Side-chain requirements of a nanobody designed against a bacterial NADP oxidoreductase

The target was a bacterial NADP oxidoreductase. The site addressed by the nanobody spanned helices, strands and a loop, and mixed acidic residues and arginines with a small hydrophobic patch. All structures and binding outcomes described here were predicted, and none was measured.

Target sequence: MVIDPSNPIGPDGHGGYTNTLPADRSAASVLAALLPAGAHFVKAFGTLGAEALGSAANRPSGRAVLFYATDDDDAAETVERLIIASGFDPVEAGGIDAAGRLELMRGDLHQNGGLGGKLLNADEARAAL

Starting nanobody: QVQLQESGGGLVQAGGSLRLSCAASGRISSRYAMGWFRKAPGKEREFVAAIYLLVDEIYYADSVKGRFAFSRDNAKNTVYLQMNSLKPEDTAVYYCVAALYQYLIGTARDDEGYWGQGTQVTVSS

Structure prediction before any mutation:
């Protein structure tokens, strides 16, 4: 199984960042297309900042949501085990066609993108989908 | 296709005990949670207890912790709710539910997952 946590961003030449892929593509869709037939692929773990992954695990007020995207039920089971073990609640955002929502710069489900730095609970995550 | 059948409801005096059972008639994905919600007259449906099948993690509502005990028989595809120290406030229709975990950790909706017909629990004072 392959887990893609990546974001399609790179330097803009002015000390900032820009997207490295067209608006109609995601890093996940490009990477999934490179894999052999029958490979298990999931987009996960790239939607939270590194600090949130470390500091917000097992949040006492209730687990924060960690979104994932896959077309593969076996990958879904495996990544859900990993997300729970990491101290978060898994929420499937959709198939690989939804993976752009989980990626910087403008993914509406990325903590440091459309979520404006927020961590979500289950009801907030459902509303965002 | 999954069908859920509850049993074990009834009338009991306050301080008494009941054991609810819920049998599933088909394969349930390990990504599901199975558990119990209850609906009292004039109140919103509320979460009681559930197990996340993938990781065998059991969750209880604060109102029932220490009084209710959840268990599971994998061979029979059945979950149980042992209800001890029952109070009149526990009077409700108890529904068995099986749905993806992500749907049960928030506000439950009728169109998400499989729901039983419900079993009445009545606790007299």
């Amino acid at each position: 199984m392959v887990i893609d946590p990546s974001n399609p961003i790179g330097p803009d030449g002015h000390g900032g960042y820009t997207n490295t892929l067209p608006a109609d593509r995601s890093a996940a869709s490009v990477l999934a297309a490179l894999l052999p037939a029958g490979a298990h692929f999931v987009k996960a773990f790239g939607t939270l900042g590194a600090e949130a992954l470390g500091s917000a695990a097992n949040r006492p007020s209730g687990r924060a949501v960690l979104f994932y995207a896959t077309d593969d039920d076996d990958a879904a089971e495996t990544v859900e085990r990993l997300i729970i073990a990491s101290g978060f609640d898994p929420v499937e955002a959709g198939g690989i066609d939804a993976a752009g929502r989980l990626e910087l710069m403008r993914g509406d489900l990325h903590q440091n993108g459309g979520l404006g730095g927020k961590l979500l609970n289950a009801d907030e995550a459902r509303a965002a989908l | 296709q999954v069908q859920l059948q509850e049993s074990g409801g009834g009338l009991v005096q306050a301080g008494g005990s009941l054991r609810l059972s819920c049998a599933a008639s088909g394969r349930i994905s390990s990504r599901y949670a199975m558990g119990w919600f209850r609906k009292a007259p004039g109140k919103e449906r509320e979460f009681v207890a559930a197990i996340y099948l993938l990781v065998d993690e059991i969750y209880y509502a604060d109102s029932v912790k220490g009084r209710f005990a959840f268990s599971r028989d994998n061979a029979k595809n059945t979950v149980y709710l042992q209800m001890n120290s029952l109070k009149p406030e526990d009077t409700a229709v108890y529904y068995c539910v099986a749905a993806l975990y992500q749907y049960l950790i928030g506000t439950a909706r009728d169109d998400e997952g499989y729901w039983g017909q419900g079993t009445q629990v009545t606790v007299s004072s």

Residues were numbered sequentially along each chain, not by an antibody scheme. Each round mutated the working design, the best nanobody found so far.

The first round put threonine in place of Arg31 in CDR1 and phenylalanine in place of Tyr101 in CDR3, and came out far behind in the prediction. Arg31 had formed salt bridges with the target's Glu80 and Glu92, hydrogen-bonded to Tyr68 and lain against Ala76, Glu77 and Glu80. Tyr101 had rested on the target's Ile84, Asp89 and Pro90, hydrogen-bonding to Asp89. The variant, lacking both the charge and the tyrosine hydroxyl, could not be placed reliably.

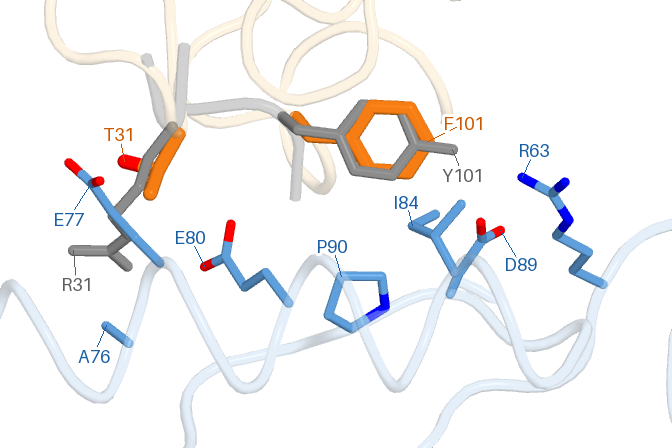
Thr31 and Phe101 overlaid on the earlier pose near target Glu80 and Asp89, with old side chains gray, new ones orange and target residues blue. Here and below, any dashes link polar atoms that lie close in one sampled model; the text counts only contacts that most of the models share.

With asparagine in place of Ser30 in CDR1 and valine in place of Tyr59 in CDR2, predicted binding was far weaker. Serine's hydrogen bond to target Glu77 dwindled to a glancing contact, and valine lost tyrosine's faint touch on target Arg63. Binder Tyr52 also left target Glu80 and Ile84, and binder Glu57 lost its salt bridge to Arg63, suggesting a wider disturbance of CDR2.

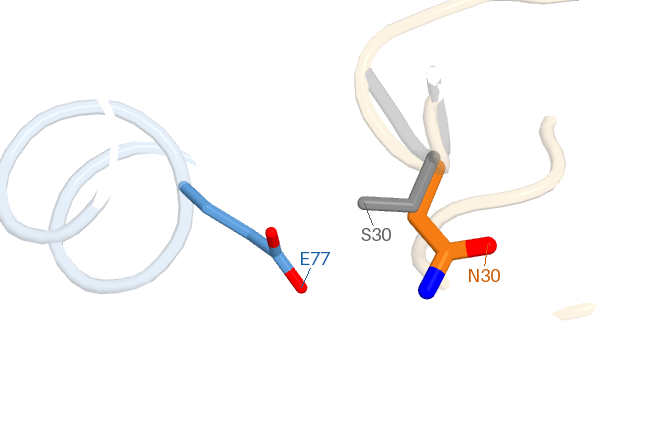
Asparagine in place of Ser30, beside target Glu77.

Phenylalanine in place of Tyr103 in CDR3 left the prediction about level, and tyrosine was retained. Both residues hydrogen-bonded to target Arg126 through the backbone, so the hydroxyl appeared dispensable.

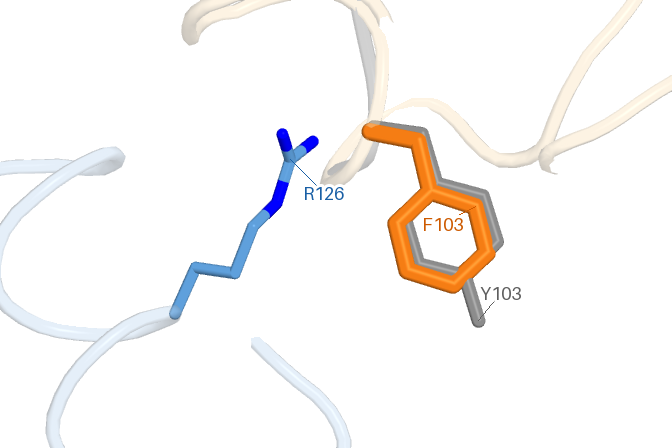
Phenylalanine in place of Tyr103, beside target Arg126.

The fourth round, with histidine in place of Ile105 and lysine in place of Arg109, both in CDR3, came out behind in the prediction. Isoleucine had packed against target Asp89 and Ala122; histidine kept Ala122 and added a backbone hydrogen bond to Arg126. Lysine only grazed Arg126, against which arginine had rested despite their like charges. Binder Gln102 gained packing on target Glu92, but Tyr101 left target Ile84 and Thr107 lost its hydrogen bonds to target Asp123. These losses probably outweighed the gains.

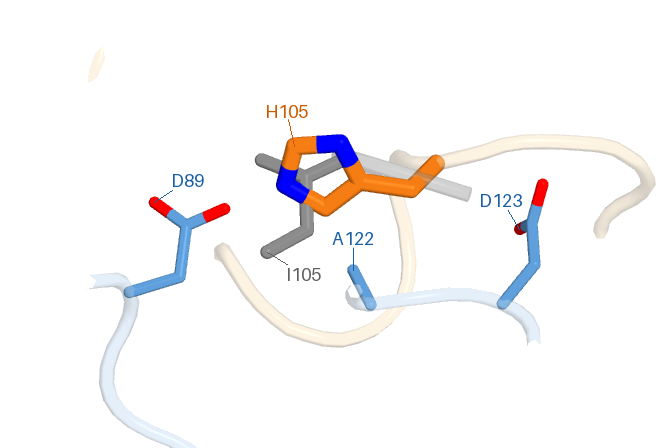
Histidine in place of Ile105, near target Asp89, Ala122 and Asp123.

Asparagine in place of Arg31, together with glutamate in place of Tyr101, made predicted binding much weaker. No dependable pose emerged. The pair removed a positive charge from one acidic region and brought a negative one toward target Asp89, and either could have been harmful.

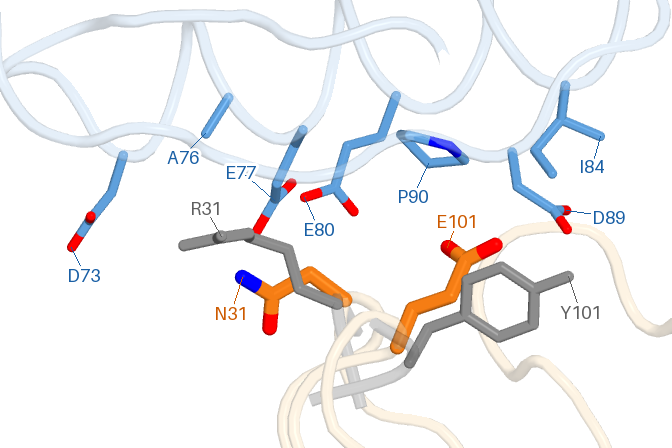
Asn31 and Glu101 overlaid on the earlier pose, near target Glu80, Ile84 and Asp89.

The sixth round combined tyrosine in place of Ser30 with methionine in place of Leu54 in CDR2, and fell far behind in the prediction. Leucine had nestled against the target's helical Glu77, Glu80 and Arg81, with a backbone hydrogen bond to Arg81. The variant's placement was uncertain, but a bulky ring at 30 or a more flexible chain at 54 may have fitted this helix poorly.

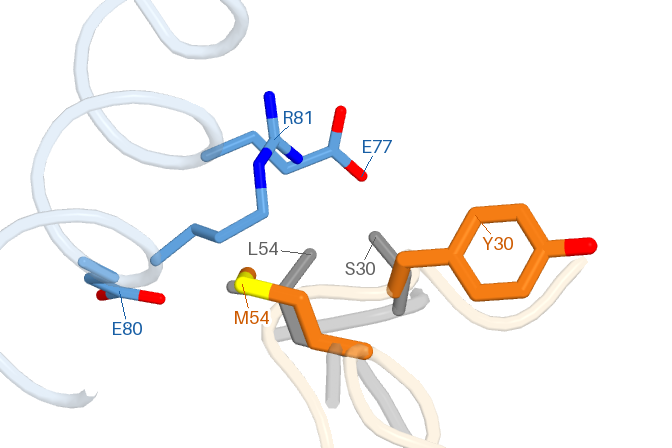
The mutations to Met54 and Tyr30, near target Glu77, Glu80 and Arg81.

Leucine in place of Arg31, tried alone, gave far weaker predicted binding. The nanobody no longer had a well-defined position, which suggested that hydrophobic packing could not replace arginine's salt bridges and hydrogen bond.

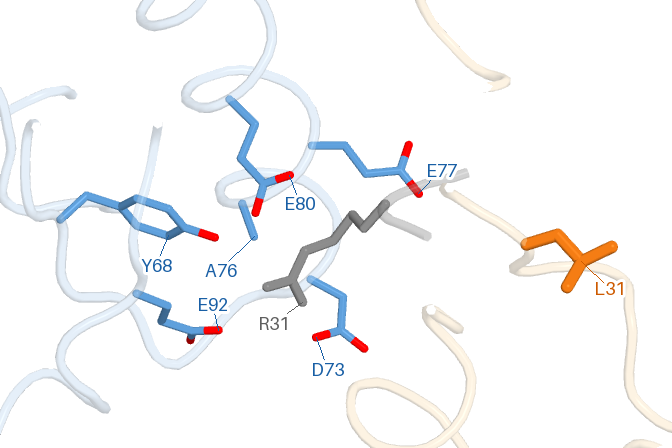
Leucine in place of Arg31, overlaid on the earlier pose near target Tyr68, Glu80 and Glu92.

Asparagine in place of Arg31, now by itself, came out far behind in the prediction, again without a trustworthy pose. A short, neutral amide can form hydrogen bonds, but presumably lacked the reach and charge to span the target's two glutamates.

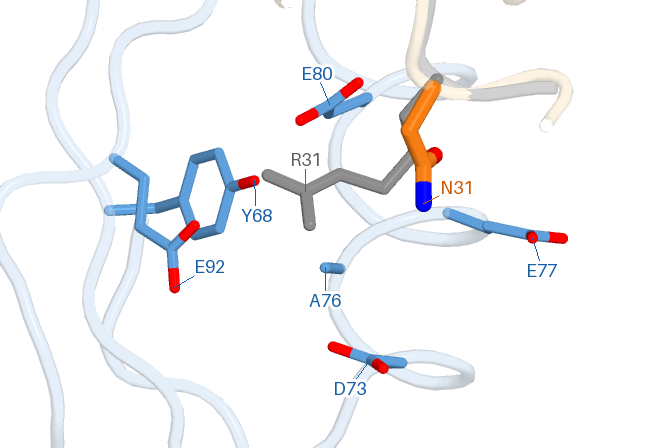
Asparagine in place of Arg31, overlaid on the earlier pose near target Tyr68, Glu80 and Glu92.

In the ninth round, tyrosine in place of Leu54 and phenylalanine in place of Tyr101 left predicted binding much weaker. Crowding at the target helix and loss of the hydrogen bond to target Asp89 were both plausible causes, but the complex was too uncertain to separate them.

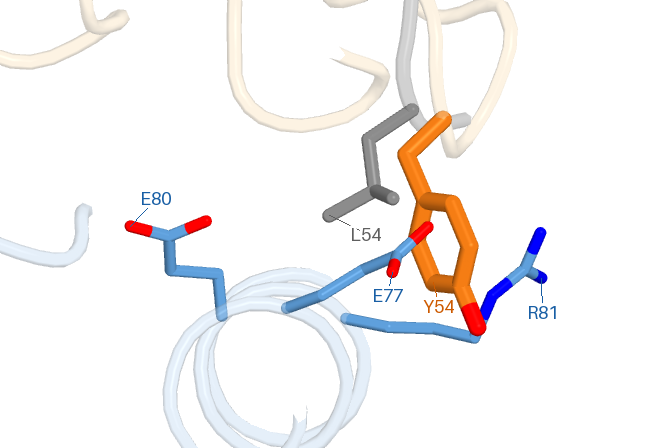
Tyrosine in place of Leu54, near target Glu77, Glu80 and Arg81.

A variant carrying tyrosine in place of Ser30 and phenylalanine in place of Ile105 finished far behind in the prediction. It found no convincing position, perhaps because the rings were too large for the spaces beside target Glu77 and Ala122. Tyr30 had now appeared in two poor variants, though never alone.

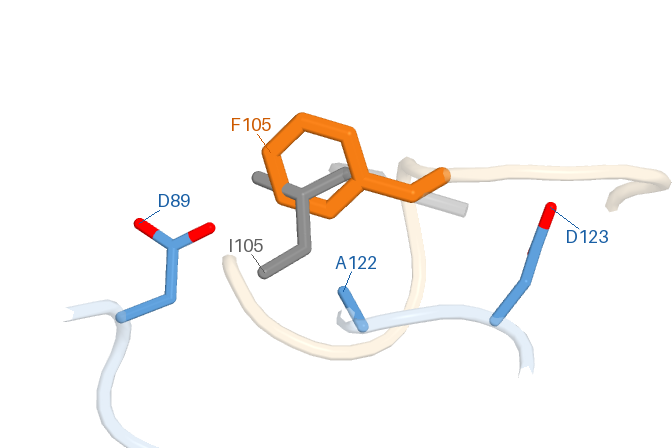
Phenylalanine in place of Ile105, near target Asp89, Ala122 and Asp123.

Histidine in place of Thr107 in CDR3 left predicted binding essentially unchanged and was not adopted. It preserved a hydrogen bond to target Asp123, while threonine's backbone bonds to Asp123 and Arg126 disappeared, as did the one from binder Tyr103 to Arg126. This part of the interface seemed to tolerate some rearrangement.

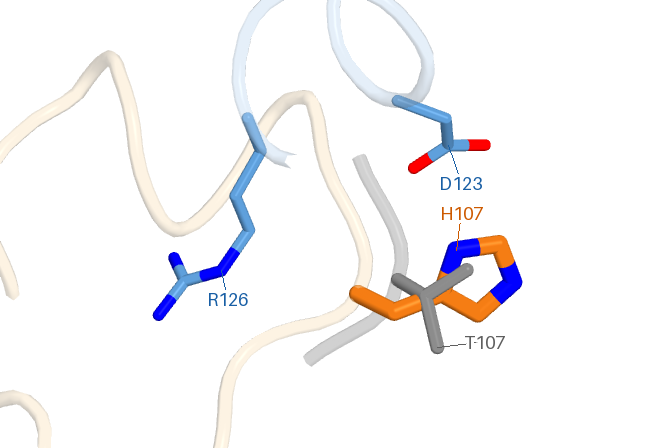
Histidine in place of Thr107, beside target Asp123 and Arg126.

The twelfth round put valine in place of Tyr59 and isoleucine in place of Gly106 in CDR3, and predicted binding was far weaker. The original residues had only brushed the target, tyrosine at Arg63 and glycine at Ala122 and Asp123, so contacts did not explain why the pose became unreliable. Loop shape may have suffered, since glycine permits conformations that isoleucine disfavors.

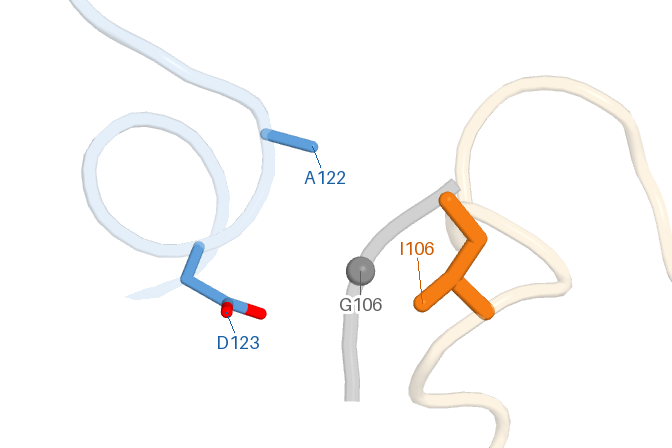
Isoleucine in place of Gly106, overlaid on the earlier pose near target Ala122 and Asp123.

Histidine in place of Tyr103 came out ahead in the prediction, and this variant became the working design. Tyrosine's backbone hydrogen bond to target Arg126 gave way to a marginal contact, so the contacts did not account for the gain. As phenylalanine had been neutral, a smaller, more polar ring may have suited the loop.

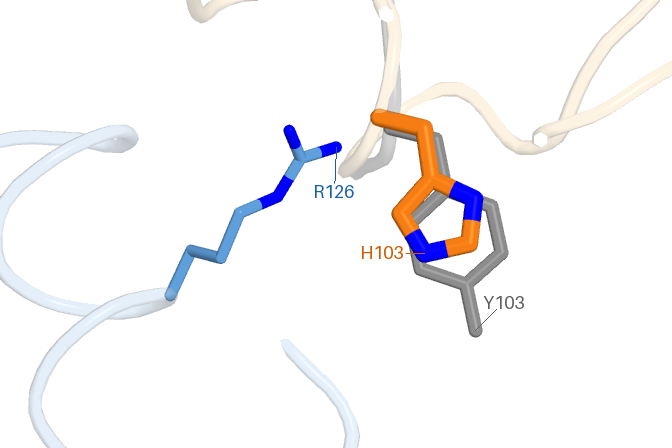
Histidine in place of Tyr103, beside target Arg126.

On this background, glutamate in place of Arg31 and threonine in place of Ile105 gave much weaker predicted binding. No credible pose was found. The reversed charge would be expected to repel target Glu80 and Glu92, while threonine offered less hydrophobic surface to target Ala122.

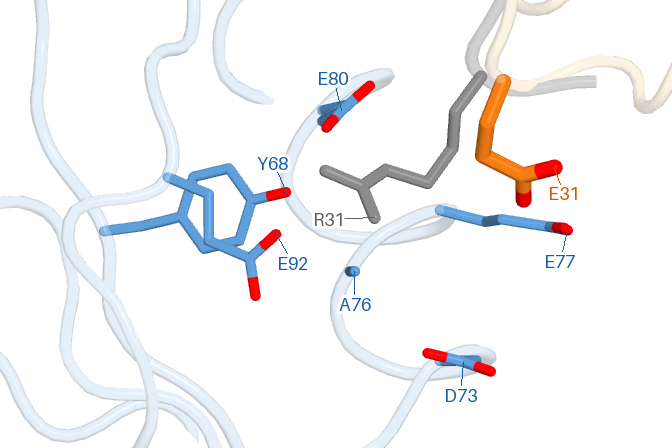
Glutamate in place of Arg31, overlaid on the earlier pose near target Glu80 and Glu92.

The fifteenth round, with tryptophan in place of Tyr59 and aspartate in place of Glu112 in CDR3, gave stronger predicted binding, and both mutations joined His103 in the working design. The shorter acid kept the salt bridge to target Arg126. Tyr59 had by then been hydrogen-bonded to target Arg63, whereas tryptophan made no consistent target contact. Binder His103 now packed against Arg126, although Thr107 lost its backbone bond to that residue and binder Val55 left target Ile84. A better fit around Arg126 was one possible explanation, but neither mutation could be credited separately.

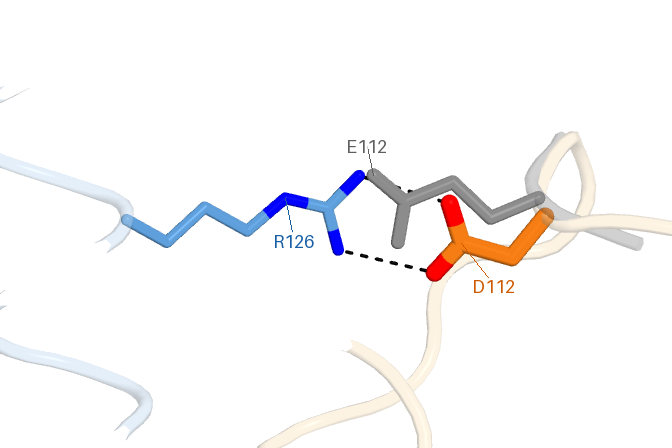
Aspartate in place of Glu112, beside target Arg126.

Phenylalanine in place of Arg31 and lysine in place of Gln102 in CDR3 put the next variant far behind in the prediction. Glutamine had lain against target Val91 and hydrogen-bonded to the backbone of Glu92. Both mutations thus altered partners of the same target strand, which may explain why no secure pose resulted.

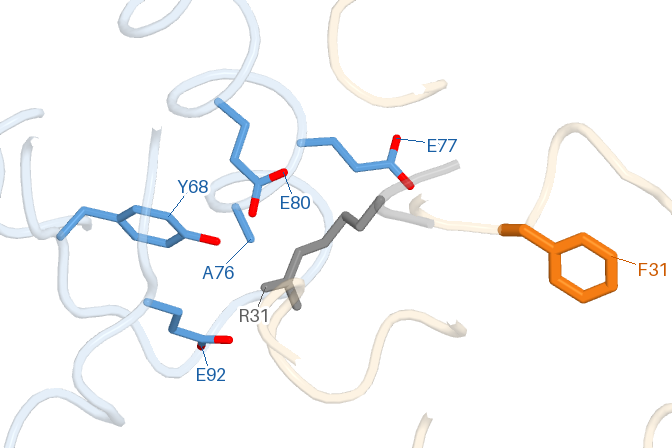
Phenylalanine in place of Arg31, overlaid on the earlier pose near target Tyr68, Glu80 and Glu92.

With tyrosine in place of Leu54 as the sole mutation, predicted binding was far weaker. The ring still touched target Glu77 and Arg81, but lost leucine's packing on Glu80 and backbone bond to Arg81. Binder Arg31 gave up packing on Glu80 and gained packing and a salt bridge at target Asp73, while binder Glu57 and Tyr101 lost their links to target Arg63. The larger side chain apparently displaced its surroundings.

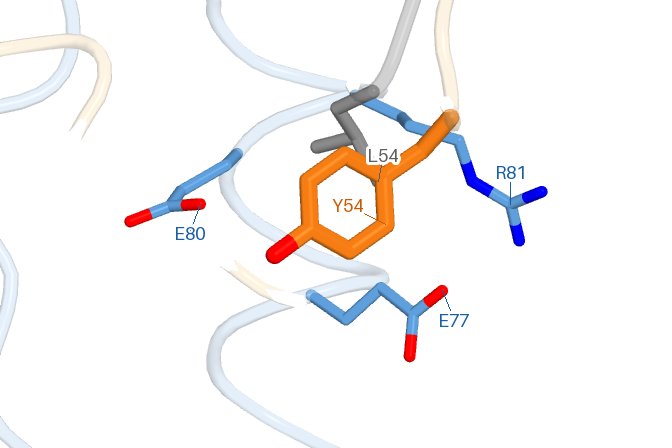
Tyrosine in place of Leu54, near target Glu77, Glu80 and Arg81.

The best design carried Trp59, His103 and Asp112. It came out far ahead of the starting nanobody in the prediction, with a confidently modelled interface.

Final nanobody: QVQLQESGGGLVQAGGSLRLSCAASGRISSRYAMGWFRKAPGKEREFVAAIYLLVDEIWYADSVKGRFAFSRDNAKNTVYLQMNSLKPEDTAVYYCVAALYQHLIGTARDDDGYWGQGTQVTVSS

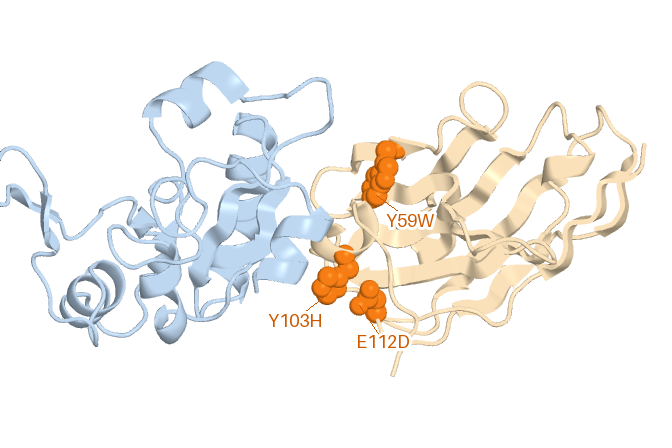
The final complex, with the target pale blue, the binder pale orange and the mutated side chains as orange spheres.

Overall, the predictions favored a binder anchored by Arg31, whose long, positive side chain joined target Glu80, Glu92 and Tyr68, and by Leu54, which suited the target helix better than tyrosine. Single mutations supported both preferences. Paired mutations suggested, less firmly, keeping a small polar Ser30, a hydroxyl-bearing ring at 101, a hydrogen-bonding Gln102, an aliphatic Ile105 and a flexible Gly106. The best model also met target Arg63 and Arg126 with acids at 57 and 112, and benefited from histidine at 103 and from Trp59 together with Asp112. The changes most clearly disfavored were a neutral or acidic residue at 31 and aromatic bulk at 54.